# Designing a minibinder against ribosome-binding factor A

Our target is ribosome-binding factor A from a Cloacimonadota bacterium, a member of a family that helps the small ribosomal subunit mature. The site combines a helix near the end of the chain, the charged tail after it, and the strands and loop beside its start.

Here is the target: MSSIRIMRLQKELGRLFNAVINNKIRDPRLQWISFSAIKLSSDMQYAKVYFTFMNEKETPESLTKLLTRSSGVFKKEIATAKMMRIIPELTFIYDSVEEEAGKLDKIFAKIEKEKKDY

And here is our starting binder, a three-helix design of 70 residues: DEEFDELVEEVEELGEEYKDKFKNPKEFLRLVREAIRIIRNGYKRGPFHAKFYRRRLRRLKRIIRAAARQ

Here is the predicted structure of the unmutated complex.
Amino acid sequence: MSSIRIMRLQKELGRLFNAVINNKIRDPRLQWISFSAIKLSSDMQYAKVYFTFMNEKETPESLTKLLTRSSGVFKKEIATAKMMRIIPELTFIYDSVEEEAGKLDKIFAKIEKEKKDY
Amino acid sequence: DEEFDELVEEVEELGEEYKDKFKNPKEFLRLVREAIRIIRNGYKRGPFHAKFYRRRLRRLKRIIRAAARQ
């Protein structure tokens, strides 16, 4: 499968997974999750599923556990959509890039303030 | 990968080399180590964001080197 076709499949999986959260999962702890990217292994047997969330009452760790327990719903929807011959195993990963960008910007600003004035 | 780890080591070495260009060298090194911890952990989570974390590490390198040139 070409790299362009793999990228398209990953985008289609992202759309499907976001639809699953909105339409198939009723757990209120999961309702504020958004999937930012899906990365398939080269043999397509494994998928890393990156997520963000807006629920201040939850942690990345708790949501990762809940999503992992819900893997069957996502796999069933892949099978129903006939998107893949082999249904990948899913690993849910918290996408902390925005949070870490903010932390790093603050650290870099502090380092700039620590420079000696000459 | 090996290139990323080499860049981390280079930044750590520059930090030690130029720490005395900073008002509080101990606080400076703590901040550098904290930044490296965040960047390394993010890089390890997978290649999806690897370019982002490499750029942040290079930015940290430039900040330290700018102090050395004053």
């Amino acid at each position: 499968m070409s790299s362009i076709r793999i990228m398209r499949l990953q985008k289609e999986l992202g759309r499907l997974f976001n639809a699953v959260i909105n339409n198939k999962i009723r757990d209120p702890r999961l309702q504020w999750i958004s999937f930012s990217a899906i990365k398939l292994s080269s043999d397509m047997q494994y998928a890393k599923v990156y997520f963000t969330f807006m629920n201040e009452k939850e942690t990345p760790e708790s949501l990762t556990k809940l999503l992992t327990r819900s893997s069957g719903v996502f796999k069933k929807e892949i099978a129903t959509a006939k998107m893949m011959r082999i249904i990948p195993e899913l690993t849910f990963i918290y996408d902390s890039v925005e949070e870490e960008a903010g932390k790093l910007d603050k650290i870099f600003a502090k380092i700039e303030k620590e420079k000696k004035d000459y | 990968d090996e290139e990323f780890d080499e860049l981390v080591e280079e930044v750590e070495e520059l930090g030690e080399e130029y720490k005395d260009k900073f008002k509080n060298p101990k606080e400076f090194l703590r901040l550098v180590r904290e930044a490296i911890r965040i960047i390394r952990n993010g890089y390890k989570r997978g290649p999806f964001h690897a370019k982002f974390y490499r750029r942040r590490l290079r930015r940290l390198k430039r900040i330290i080197r700018a102090a050395a040139r004053q």

Every structure and binding effect you will meet is a model's prediction, and none is an experimental finding.

At the outset, the binder's second and third helices lie against the target helix, covering V97, L104, I107, F108 and I111. The binder's first loop meets the target's tail, and its second loop reaches the strands. A script picks the substitutions, and we compare each candidate with the incumbent, the best design so far. Substitutions always refer to the binder.

## E10→A/R40→K/R59→K

We score E10→A/R40→K/R59→K, and the predicted verdict is inconsequential. Positions 10 and 40 have no lasting contact with the target, before or after. In the third helix, lysine 59 still leans on the target's F108 but lacks the arginine's salt bridge to D105, which suggests that this bridge is dispensable. We keep the starting design.

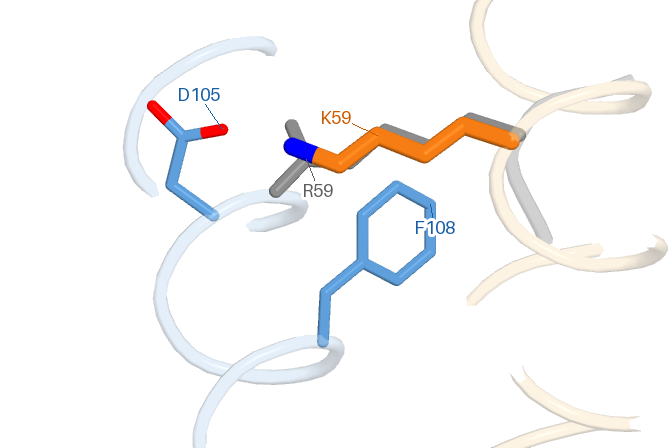
R59→K beside the target's D105 and F108, with the old side chain in gray, the new one in orange and target residues in blue. The close-ups each come from a single predicted structure, whose polar contacts are dashed; only those that persist from model to model count as bonds in the text.

## D20→H/K21→F/R56→M

After D20→H/K21→F/R56→M, modelled binding is on par with the incumbent's. Positions 20 and 21, ending the first helix, hydrogen-bond to the target's K116 through their backbones, which the new residues can do equally well. In the third helix, methionine 56 rests on the target's L104 as arginine did. The incumbent stays.

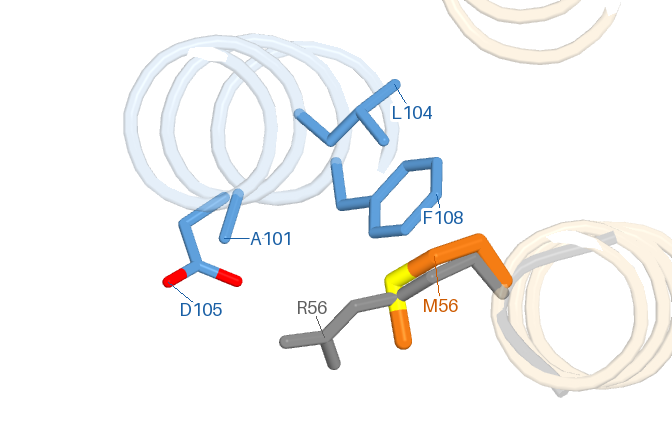
R56→M with the target's A101, L104, D105 and F108.

## E27→K/V32→L/G46→L

In the predictions, E27→K/V32→L/G46→L appears to boost binding greatly. Glycine 46, in the second loop, had no stable contact, whereas leucine nestles against the target's Y50, S96 and V97. In the second helix, E27 only grazed the target's E114, a like charge, and lysine now forms a salt bridge with it. Position 32 stays at the fringe of the target's I111.

Nearby, the binder's K23 pairs with the target's D117, and its R45 gains a hydrogen bond to the Y94 backbone while losing a salt bridge to E100. New hydrophobic burial and better charge matching are both plausible causes, but we cannot separate them. All three substitutions go forward in our new incumbent.

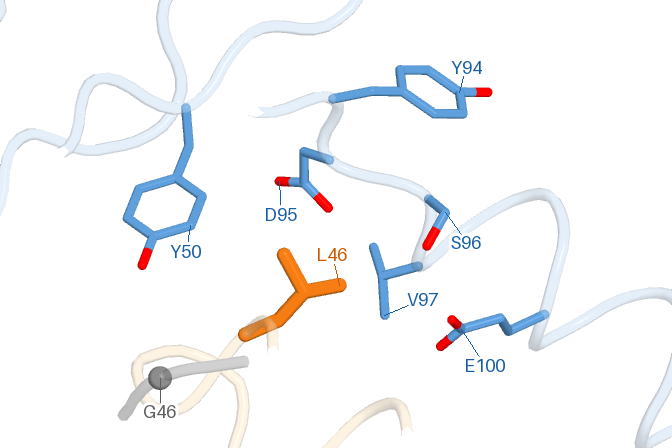
G46→L among the target's Y50, Y94, D95, S96, V97 and E100, with the old binder laid onto the new pose.

## L32→H/F48→A/R59→I

Next we evaluate L32→H/F48→A/R59→I, which hurts predicted binding. In the second loop, F48 covered the target's A37, K39 and Y50, and alanine no longer reaches A37. Isoleucine 59 keeps F108 but gives up the D105 bridge, while histidine 32 remains peripheral. The binder's K23 also loses its pairing with D117. Thinner coverage of the strands is a reasonable suspect, though any of the three could contribute. We discard this candidate.

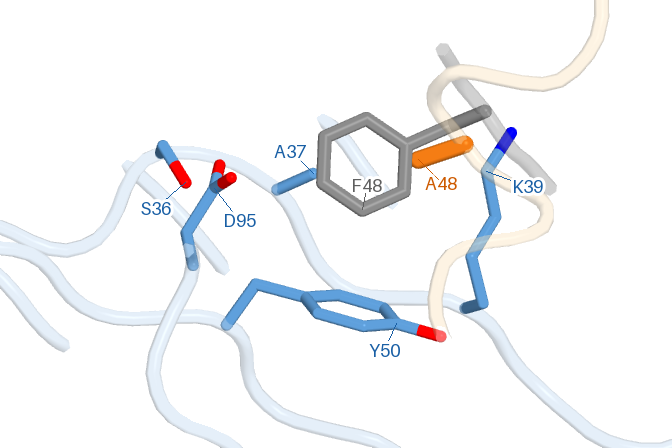
F48→A facing the target's S36, A37, K39, Y50 and D95.

## L31→T

For binding the target, L31→T is expected to leave us level with the incumbent. From the second helix, leucine spans the target's I107, K110 and I111, while the shorter threonine reaches only I111. At the tail, the binder gains a backbone hydrogen bond through K21 and loses one through N24. Leucine's extra reach seems to matter little, but it stays.

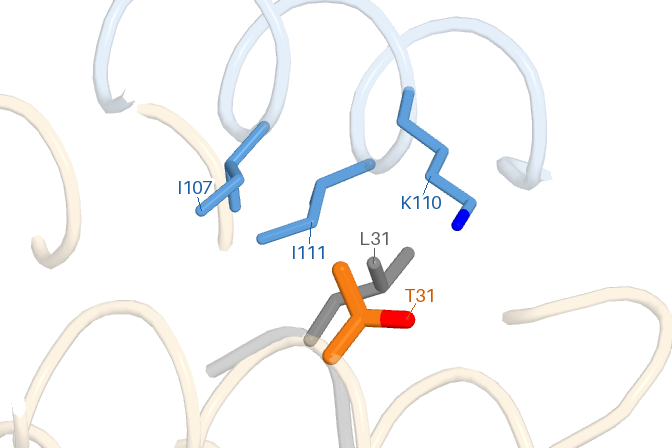
L31→T against the target's I107, K110 and I111.

## F48→H

We score F48→H, and the computed verdict is beneficial. Histidine keeps a flat ring against the target's A37 and Y50, lets go of K39, and adds a hydrogen bond to D95. The binder's R45 also recovers its salt bridge to E100.

Here the gain belongs to a single substitution. A ring with polar nitrogens probably suits a spot where a nonpolar surface borders a carboxylate. This candidate becomes the incumbent.

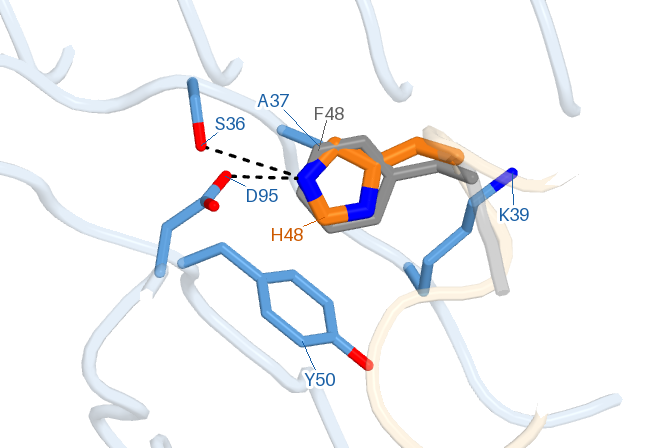
F48→H with the target's S36, A37, K39, Y50 and D95.

## L46→N/H49→R/R56→Y

With L46→N/H49→R/R56→Y, predicted binding is far worse than the incumbent's. Asparagine 46 keeps the target's Y50 and hydrogen-bonds to S96, but leaves V97. Further along that loop, arginine 49 turns a hydrogen bond with D95 into a salt bridge. R56, which in the incumbent touches L104 and F108 and bridges to D105, gives way to a tyrosine that keeps that packing and hydrogen-bonds to D105. The binder's R45 loses its hold on the Y94 backbone.

Notice that new polar contacts are no guarantee of a gain. Putting an amide in place of leucine's hydrocarbon may be costly, but that is not tested alone. We keep the incumbent.

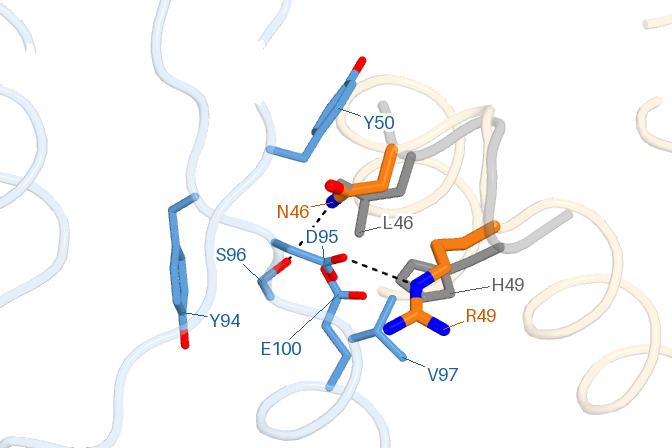
L46→N and H49→R near the target's Y50, Y94, D95, S96, V97 and E100.

## R59→H

According to the model, R59→H appears neutral. Histidine stays against the target's F108 without the D105 salt bridge, and the binder's R45 loses its bridge to E100. Together with the earlier lysine, this suggests that position 59 can do without its charge pair. We retain arginine.

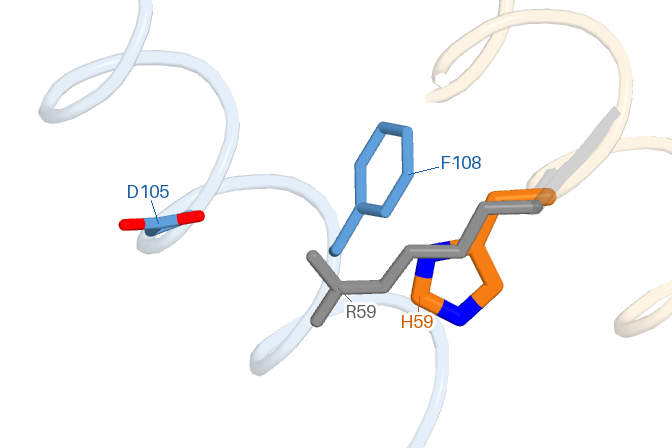
R59→H beside the target's D105 and F108.

## F28→Y

We evaluate F28→Y, which neither helps nor hurts modelled binding. Either ring sits on the target's I111 from the second helix, and the added hydroxyl finds no partner on the target. The binder's K21 regains a backbone bond to K116, with no evident benefit. Phenylalanine stays.

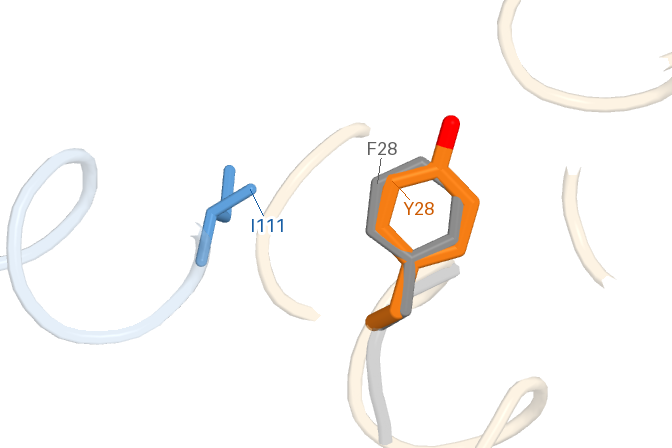
F28→Y against the target's I111.

## K21→D

K21→D presumably makes the binder a match for the incumbent in predicted binding. Lysine only brushes the target's K115, K116 and Y118, and aspartate only brushes K116. You might expect an acid to help beside those lysines, but it forms no salt bridge, perhaps because it lies too far out. The incumbent holds.

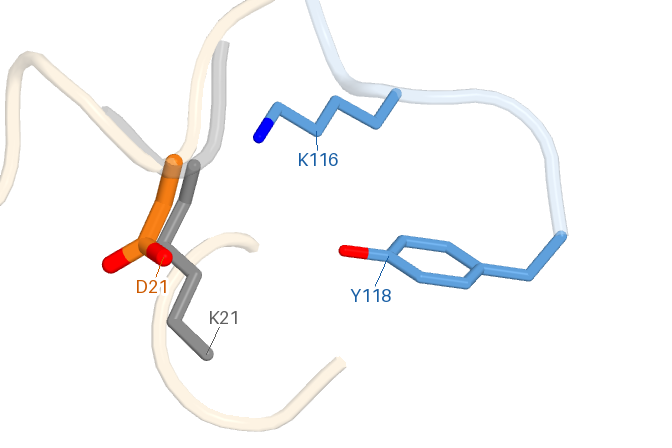
K21→D near the target's K116 and Y118.

## L46→F/H48→F/R56→A

When we score L46→F/H48→F/R56→A, the predicted difference is inconsequential. Phenylalanine 46 keeps the target's Y50 and trades V97 for D95. Phenylalanine 48 covers A37 and Y50 but cannot hydrogen-bond to D95. Alanine 56 withdraws from L104, F108 and D105, and the binder's R45 loses its bonds to Y94 and S96.

These losses do not explain a tie, especially as histidine 48 was favored earlier. The larger ring at 46 may compensate. We carry none of this forward.

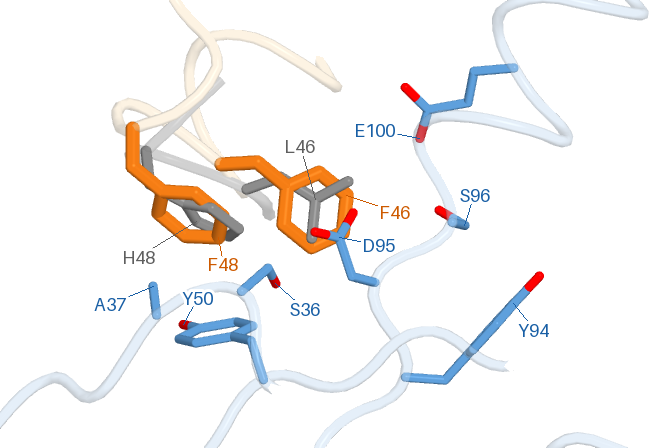
L46→F and H48→F with the target's S36, A37, Y50, Y94, D95, S96 and E100.

## K23→P/I36→V/H48→G

After K23→P/I36→V/H48→G, computed binding falls far below the incumbent's. In the first loop, K23 made a backbone hydrogen bond with the target's E114, lay along K115 and K116, and paired with D117. Proline, with neither an amide hydrogen nor a charge, merely touches E114 and Y118, and the binder's D20 loses its bond to K116. Glycine 48 abandons A37, Y50 and D95. Position 36, in the second helix, is away from the target either way.

Both loops lose contacts at once, so we cannot apportion the damage. We set the candidate aside.

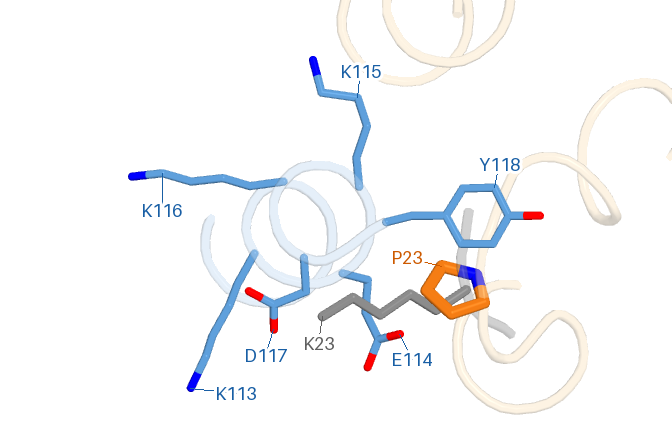
K23→P along the target's tail, from K113 to Y118.

## F22→W/N24→Y/L31→W

In the model, F22→W/N24→Y/L31→W appears to be neutral. Tryptophan 22, in the first loop, keeps the target's E114 and K115 and adds packing on I111 and a hydrogen bond to its backbone. Tyrosine 24 loses the backbone bond to E114, and the binder's K23 and R45 lose their salt bridges. Tryptophan 31 covers the same I107, K110 and I111 as leucine. Gains and losses may cancel, and the incumbent remains.

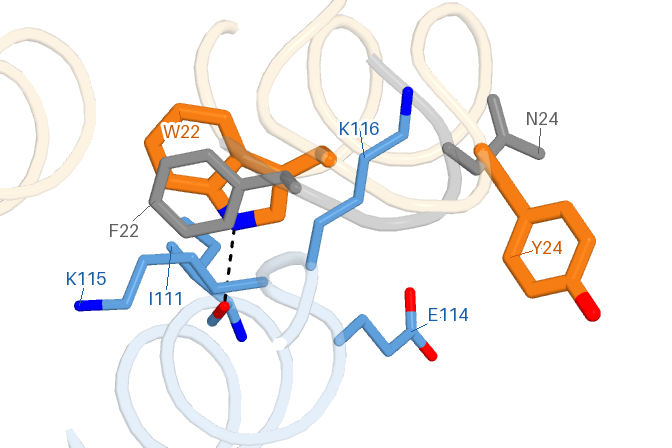
F22→W and N24→Y with the target's I111, E114, K115 and K116.

## R56→A

We evaluate R56→A alone, and it neither raises nor lowers predicted binding. Arginine lies across the target's L104 and F108 and bridges to D105, whereas alanine hardly reaches this surface. So a side chain can look busy and contribute little, possibly because immobilizing and desolvating it offsets what it gains. We keep arginine.

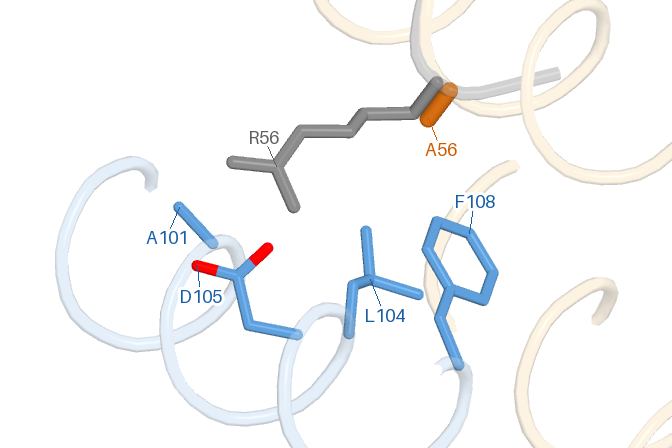
R56→A opposite the target's A101, L104, D105 and F108.

## E34→Y

With E34→Y, the binder is expected to bind about as well as the incumbent. Both side chains rest on the target's I107 from the second helix. The binder's A35 and I38 pick up I107 and K103 respectively, while R45 loses its E100 bridge. The ring brings no apparent net benefit, so glutamate stays.

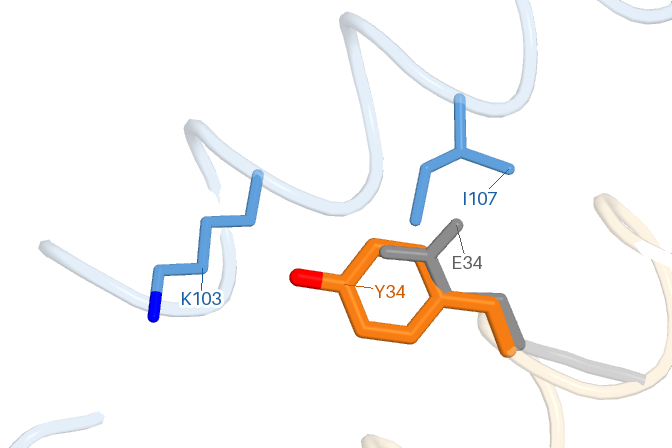
E34→Y beside the target's K103 and I107.

## D20→E/L46→V/I63→F

We score D20→E/L46→V/I63→F, and the predicted verdict is strongly detrimental. Glutamate 20 preserves the backbone bond to the target's K116. Valine 46 keeps Y50 but falls short of V97. In the third helix, I63 sat against F108 and E112, and phenylalanine shifts to I111, E112 and K115, leaving F108.

Valine may be too small, or the ring at 63 may fit poorly. Losing V97 is unlikely to be the whole story, since the candidate with phenylalanine 46 lost it too and tied. The incumbent stands.

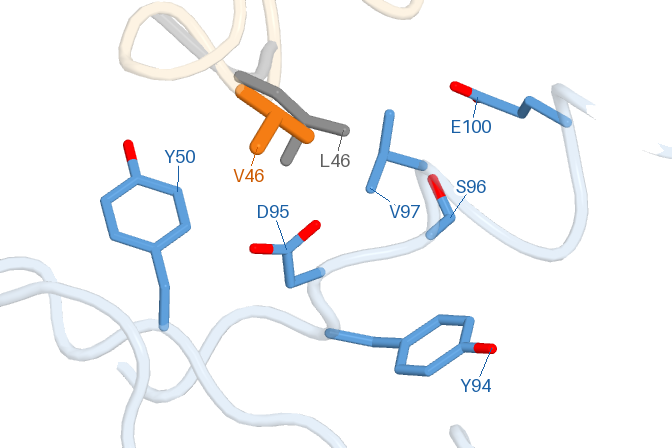
L46→V among the target's Y50, Y94, D95, S96, V97 and E100.

## The resulting design

Our best design carries E27→K/V32→L/G46→L/F48→H. It is predicted to bind far better than the starting binder, and its interface is modelled with confidence.

Here is its sequence: DEEFDELVEEVEELGEEYKDKFKNPKKFLRLLREAIRIIRNGYKRLPHHAKFYRRRLRRLKRIIRAAARQ

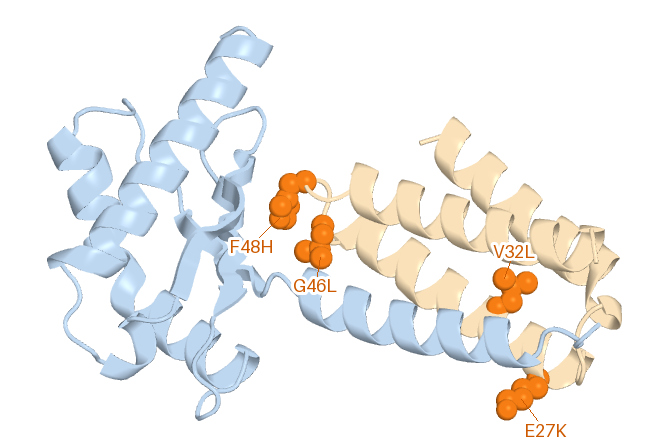
The whole final complex, with the target in pale blue, the binder in pale orange and the side chains that differ from the start as orange spheres.

## What this target wants

The predictions favor a hydrophobic face along the target's helix, supplied by the binder's F28, L31, I38, I39, F52, Y53, L60 and I63. Most of these are never varied, so their role is inferred from contacts. Positions 21, 28, 31, 34, 56 and 59 tolerate at least some replacements, and the salt bridges to the target's D105 look optional.

The clearest preference is in the binder's second loop, where histidine 48 covers the target's A37 and Y50 and hydrogen-bonds to D95. Beside it, the predictions favor a sizeable hydrophobic residue such as leucine at 46, against Y50, with R45 and H49 supplying polar contacts. At the target's tail, they favor lysine 27 opposite E114 and a first loop able to make backbone hydrogen bonds.

They argue against alanine or glycine at 48, valine or asparagine at 46, proline at 23 and phenylalanine at 63. Each of those comes with other substitutions, so treat them as cautions, with the individual costs still unknown.